Designing a minibinder against a DUF3630 family protein

The target was a DUF3630 family protein from Gammaproteobacteria.

Target sequence: MSWMPISKDALENEIASQCKDISDEELAYFNKIRVPLESVKIERWGNTESGFVVAKVGATIIFYEDIEEGFEITELNEQGAISDYGASQFTLQQVINQLRASTS

Starting binder sequence: QLLDSIRSFSANLKVELRDADGNTTRIEDLVEVTADDREDKAWMYFPDLGIEIQITLTFYEMIREQVDAGKEPKISLGPNPSNVRRRQ

A model of the two together, with the target as the first chain:
Amino acid sequence: MSWMPISKDALENEIASQCKDISDEELAYFNKIRVPLESVKIERWGNTESGFVVAKVGATIIFYEDIEEGFEITELNEQGAISDYGASQFTLQQVINQLRASTS
Amino acid sequence: QLLDSIRSFSANLKVELRDADGNTTRIEDLVEVTADDREDKAWMYFPDLGIEIQITLTFYEMIREQVDAGKEPKISLGPNPSNVRRRQ
């Protein structure tokens, strides 16, 4: 199996592209919770991979799920890693709205 | 003629399908997983739901590796609606 992680630059371009398709209100919320891309460990099925956190609200994060090429919401574990995460094909808009609904 | 680029397997899988509103559907059933190497695409077919969900070839290989090793991976997938098709 040969899998290659997305580059930081490619992910920045993807985020910028998806930000063009959301409302001003959605964008304002994303800009409020957005962080500079930072690496995070992802542990799944006994393997350790790395990915990027794109947003944070407390312990809740949005990260880019590189296997199914979508965004996903999860909570960091006590080691500051993602574990037992799901595969995601969700858009940035979808995860932004899911997080907004859970915090309003 | 046989389609040399098509590979498939079936396994009893525990799958959680999530939607963008946070709702989940849990499936514990036989799932057919197919890859087309020529098109660089793959699909999960859920016969009881009558749907297939397009996935990446990478995800196909990861699931297949777990199943071939005799493991029962817990799968959670948040599909994009554009990747979901009805199939009967």

All structures and outcomes were computed, so verdicts reflect predicted interfaces, not measured affinities.

1. The predicted effect of E61K and S76E on binding, judged against the starting design, was a large reduction. Binder position 61 lost its contact with target Met1, while position 76 gave up backbone pairing with target Ala87 and lay against Gln94 instead. The binder docked differently, and neither substitution could be blamed alone.

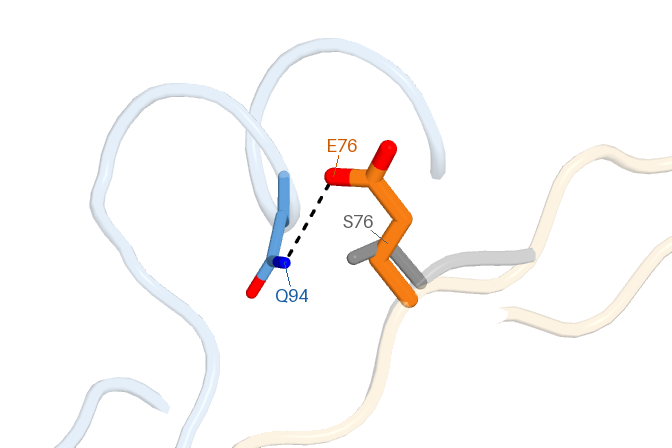
S76E near target Gln94, with the old binder overlaid on the new pose (old side chain gray, new orange, target blue). Dashes in these pictures mark polar contacts in a single prediction; the text goes by what most predictions agree on, which may be fewer bonds.

2. For D19E and A20L, predicted binding held steady. Binder position 19 remained peripheral. Leu20 reached target Phe90 and Gln98 as well as Gln94, but binder Arg18 lost contact with Phe90. The starting design was retained.

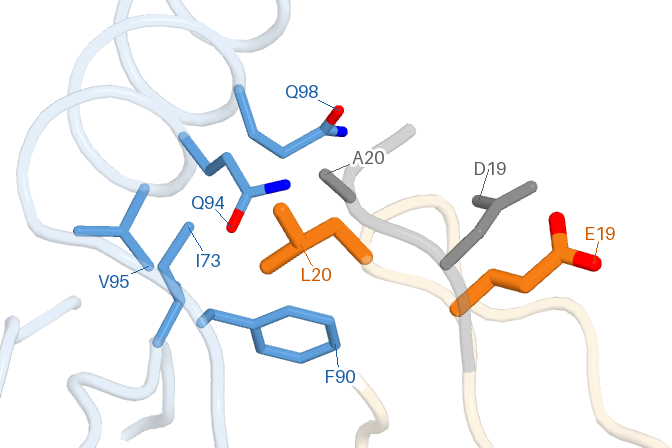
A20L and D19E with target Phe90, Gln94 and Gln98.

3. With E72T and P79V, predicted binding improved. Binder position 72 had no stable target contact before or after, and position 79 still only grazed target Gln89 and Phe90, so their own contacts did not explain the gain. Binder Phe59 and Met62 newly met target Trp45, suggesting an indirect effect. Both substitutions were kept.

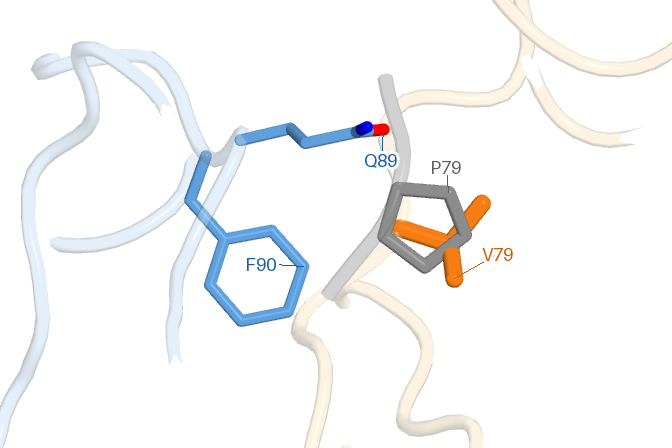
P79V beside target Gln89 and Phe90.

4. The next variant carried D19E and P73M and was predicted to be neutral. Binder position 19 stayed marginal, and Met73 rested on target Trp45 as proline had. Binder Gln66 gained a hydrogen bond to that tryptophan's backbone, while Ile63 and Ile75 lost their contacts with it. Neither substitution was kept.

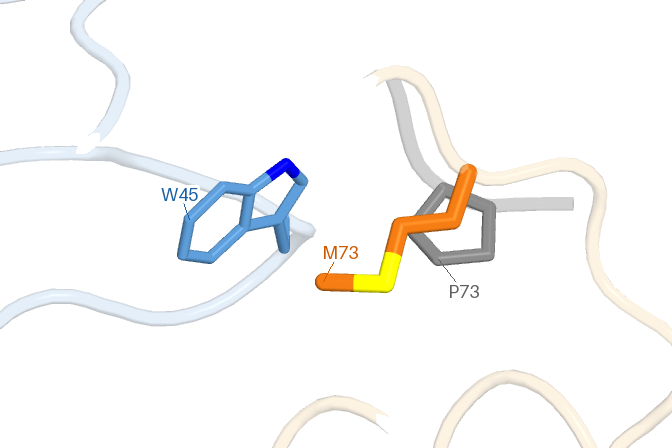
P73M beside target Trp45.

5. The computed verdict on T58V and N80D was improved binding. In the binder's helix, Val58 retained threonine's contacts with target Trp3 and Ile67, nonpolar neighbours that may prefer a methyl to a hydroxyl. Binder Asp80 kept its contacts with target Gln89 and added a hydrogen bond to Gln94. Either could have helped, and both were carried forward.

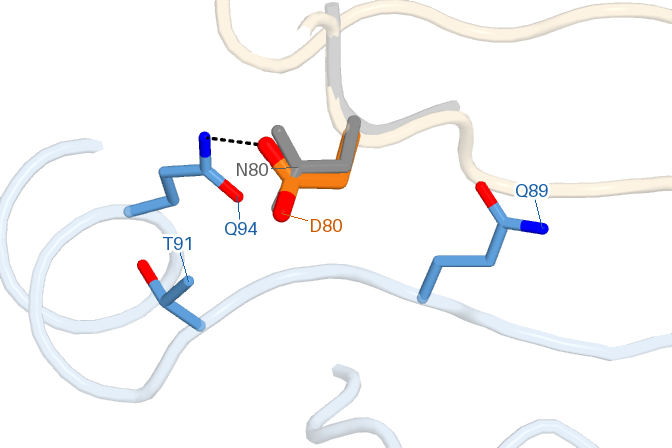
N80D with target Gln89, Thr91 and Gln94.

6. When A20P and F59L were introduced, predicted binding was essentially unchanged. The binder's loop gained a backbone hydrogen bond from Pro20 to target Gln98. Leu59 still touched target Ile67 and Glu68 but lacked phenylalanine's reach to Trp45 and Ala87. A smaller hydrophobic residue seemed tolerable in this pairing, but the variant was set aside.

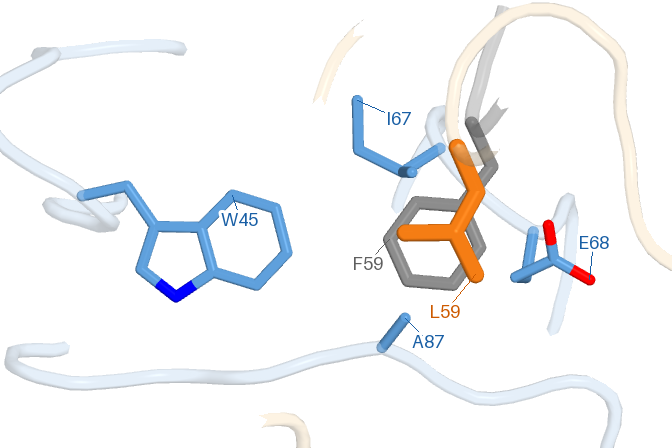
F59L with target Trp45, Ile67, Glu68 and Ala87.

7. The modelled effect of R18E and Q54E, against the best design so far, was reduced binding. Binder Arg18 had formed a salt bridge with target Glu72 and a hydrogen bond to the Ala87 backbone. Glutamate lost both and brought two negative charges together, a likely cause. Binder position 54 kept its backbone bond to target Gln89. The pair was dropped.

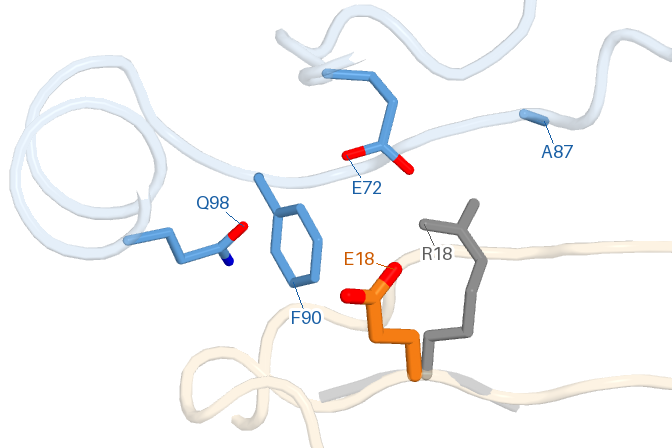
R18E with target Glu72, Ala87, Phe90 and Gln98.

8. For F59M and L77R, predicted binding deteriorated sharply. Binder Met59 kept phenylalanine's partners, and Arg77 even gained a salt bridge to target Glu68 and a hydrogen bond to Gln89, so local contacts did not explain the drop. Burying a charge where leucine had packed may have been costly, and binder Arg18, Ala20 and Ile63 also lost contacts. Neither substitution was kept.

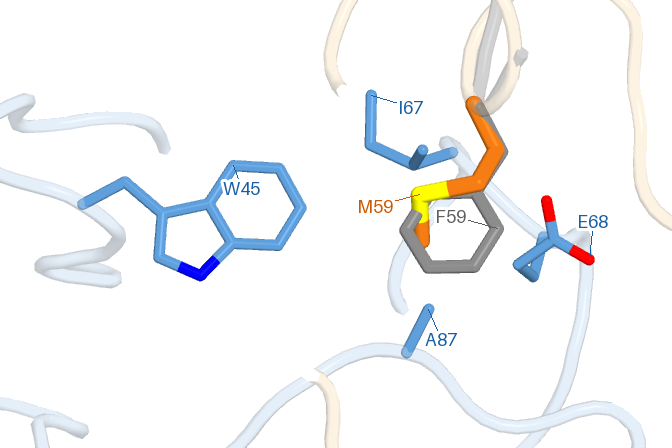
F59M with target Trp45, Ile67, Glu68 and Ala87.

9. With I53Y and Q66R, predicted binding weakened greatly. Binder position 53 lost a glancing contact with target Gln89, while Arg66 stayed on target Trp45 and added a hydrogen bond to its backbone. Binder Asp80 lost its bond to target Gln94, but these modest shifts left the size of the drop unexplained. The variant was discarded.

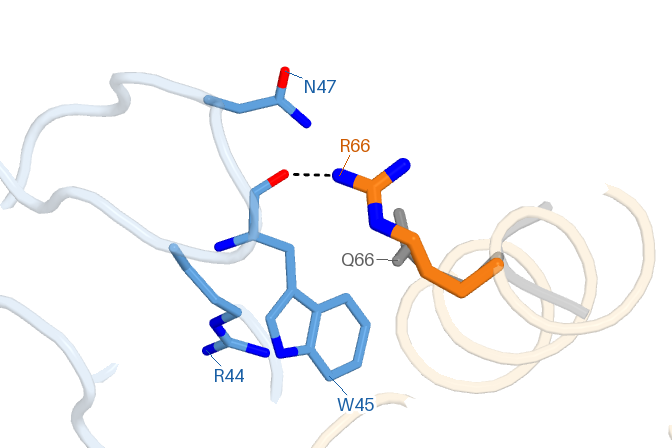
Q66R with target Arg44, Trp45 and Asn47.

10. The variant combining F59P and P81D was predicted to destabilize binding strongly. Proline lacks a backbone amide hydrogen and may have distorted the binder's helix; position 59 left target Trp45 and Ile67 and met Tyr85. Binder position 81 lost its faint contact with target Gln94, and binder Arg18 lost its salt bridge. Both substitutions were dropped.

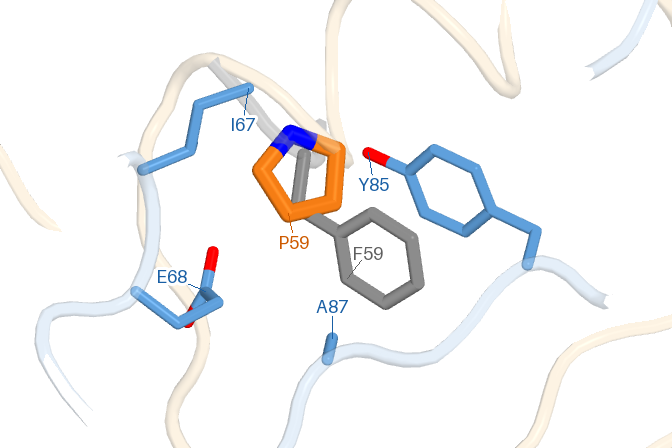
F59P with target Ile67, Glu68, Tyr85 and Ala87, the old binder overlaid on the new pose.

11. The computed verdict on I63V and D80L was much worse binding. Binder Val63 still touched target Trp45. Leu80 lay against target Gln89 and Phe90 but lost aspartate's hydrogen bonds to Gln89 and Gln94, suggesting that nonpolar contact was a poor replacement in this loop. Neither substitution was kept.

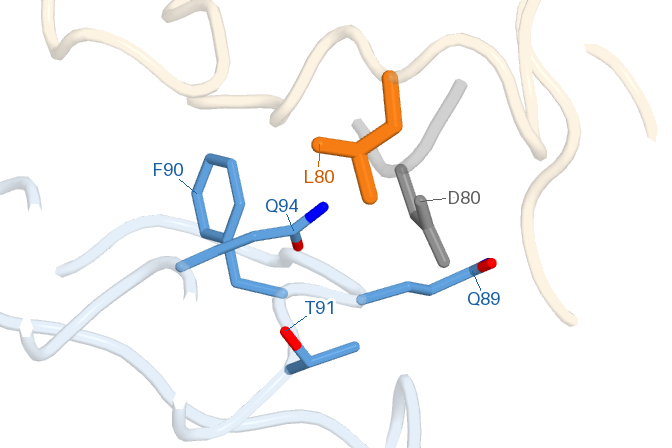
D80L with target Gln89, Phe90, Thr91 and Gln94.

12. When F59T and G78A were introduced, predicted binding was impaired. Binder Thr59 traded broad packing, including target Trp45 and Ile67, for a hydrogen bond to Glu68. Binder Ala78 preserved backbone pairing with target Ala87 and Gln89 and added contacts with Ser88 and Phe90. Lost hydrophobic packing seemed the likelier cause, and the pair was dropped.

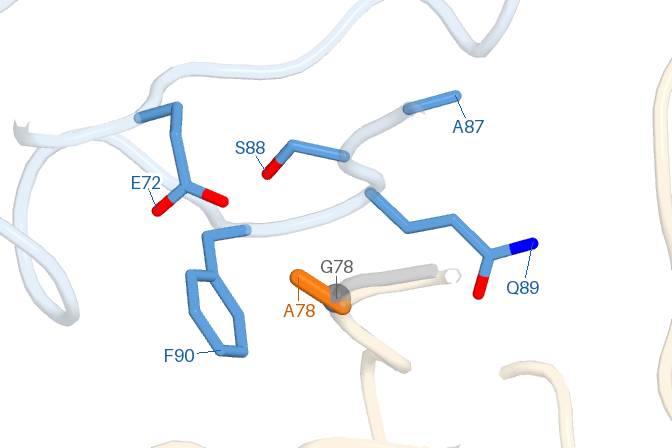
G78A with target Ala87, Ser88, Gln89 and Phe90.

13. The predicted effect of L77Y and N83K was a reduction in binding. Binder Tyr77 kept leucine's partners and added hydrogen bonds to target Glu68 and Gln89. However, Lys83 lost asparagine's hydrogen bond to target Gln89, and binder Asp80 lost its bond to target Gln94, perhaps outweighing those gains. The variant was set aside.

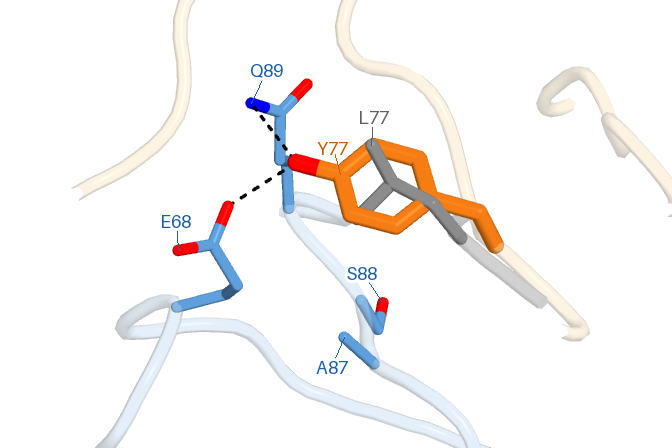
L77Y with target Glu68, Ala87, Ser88 and Gln89.

14. For A20H and F59R, predicted binding fell far below the best design so far. Binder His20 kept alanine's contacts. Arg59 lost touch with target Trp45 and Ala87 and approached target Arg44, so repulsion plausibly compounded the loss of aromatic packing. Neither substitution was kept.

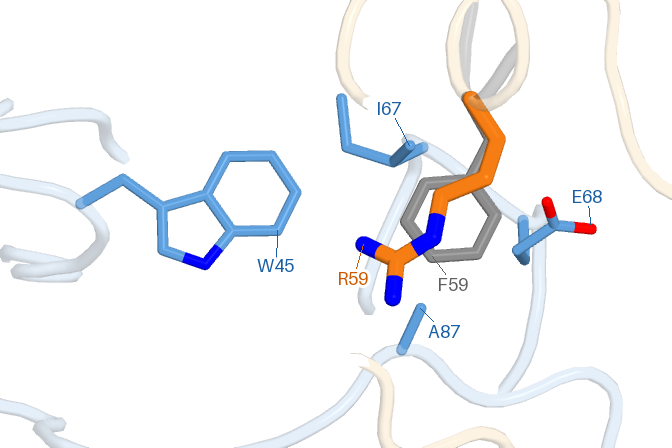
F59R with target Trp45, Ile67, Glu68 and Ala87.

15. With A20P and M62R, predicted binding improved. Binder Pro20 again made a backbone hydrogen bond to target Gln98. Arg62 lost methionine's contact with target Ile67 but stayed on Trp45 and formed a salt bridge with Glu49, which may have offset the nearby positive charge of target Arg44. Neither substitution was tested alone, and both were carried forward.

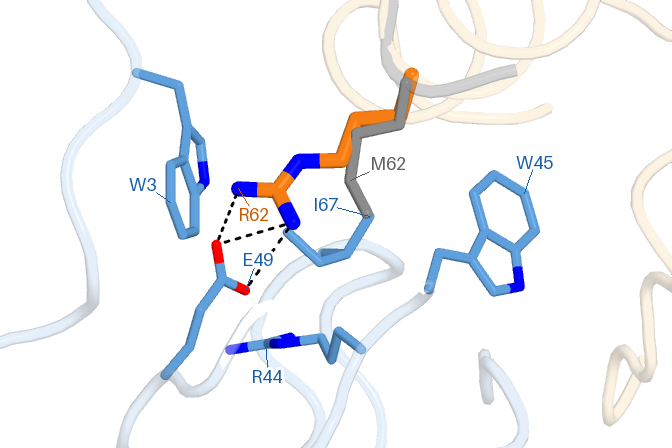
M62R with target Arg44, Trp45, Glu49 and Ile67.

16. The variant pairing R18E with T56A was predicted to destabilize binding strongly. Binder Glu18 again faced the like charge of target Glu72. Ala56 kept a backbone bond to target Glu68 but lost threonine's packing and its side-chain hydrogen bonds to Glu68 and the Ile67 backbone. Both substitutions probably contributed, and both were dropped.

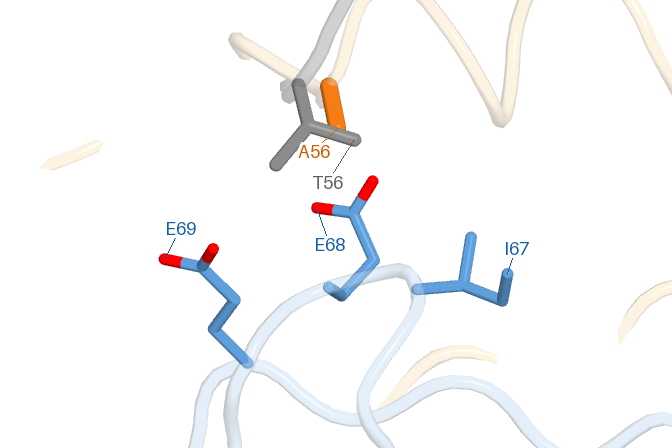
T56A with target Ile67, Glu68 and Glu69.

17. The computed verdict on S76Q and D80Q was steady binding. Binder Gln76 preserved backbone pairing with target Ala87, and Gln80 still hydrogen-bonded to target Gln89 and Gln94. This suggested that position 80 needed hydrogen bonding more than negative charge. Neither substitution was adopted.

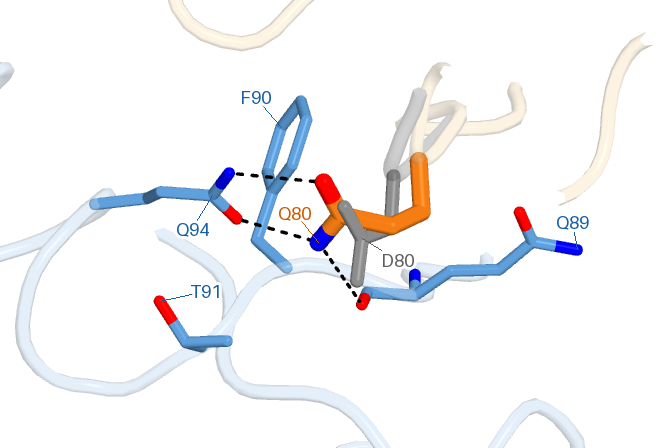
D80Q with target Gln89, Phe90, Thr91 and Gln94.

The best design overall was variant 15, carrying A20P, T58V, M62R, E72T, P79V and N80D. Its interface was modelled with confidence, and it was predicted to bind far better than the starting design.

Final binder sequence: QLLDSIRSFSANLKVELRDPDGNTTRIEDLVEVTADDREDKAWMYFPDLGIEIQITLVFYERIREQVDAGKTPKISLGVDPSNVRRRQ

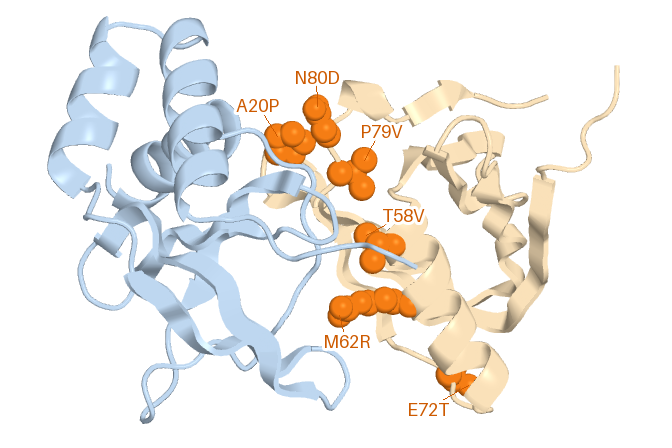
The final complex, with the target pale blue, the binder pale orange and side chains that differ from the start as orange spheres.

Because substitutions came in pairs, preferences at single positions remained inferences. The predictions favored a binder strand paired through positions 76 and 78 with the backbone of target Ala87 and Gln89, with leucine between them at 77. They favored hydrophobic helix residues at 58 and 59 against target Trp3, Trp45 and Ile67, and arginines at 18 and 62 opposite target Glu72 and Glu49. Hydrogen-bonding side chains completed the interface: binder Thr56 at target Glu68, binder Asn83 at target Gln89, and aspartate or glutamine at 80 reaching target Gln94. The predictions disfavored variants with glutamate at binder position 18 or 76, alanine at 56, proline, threonine or arginine at 59, arginine or tyrosine at 77, or leucine at 80.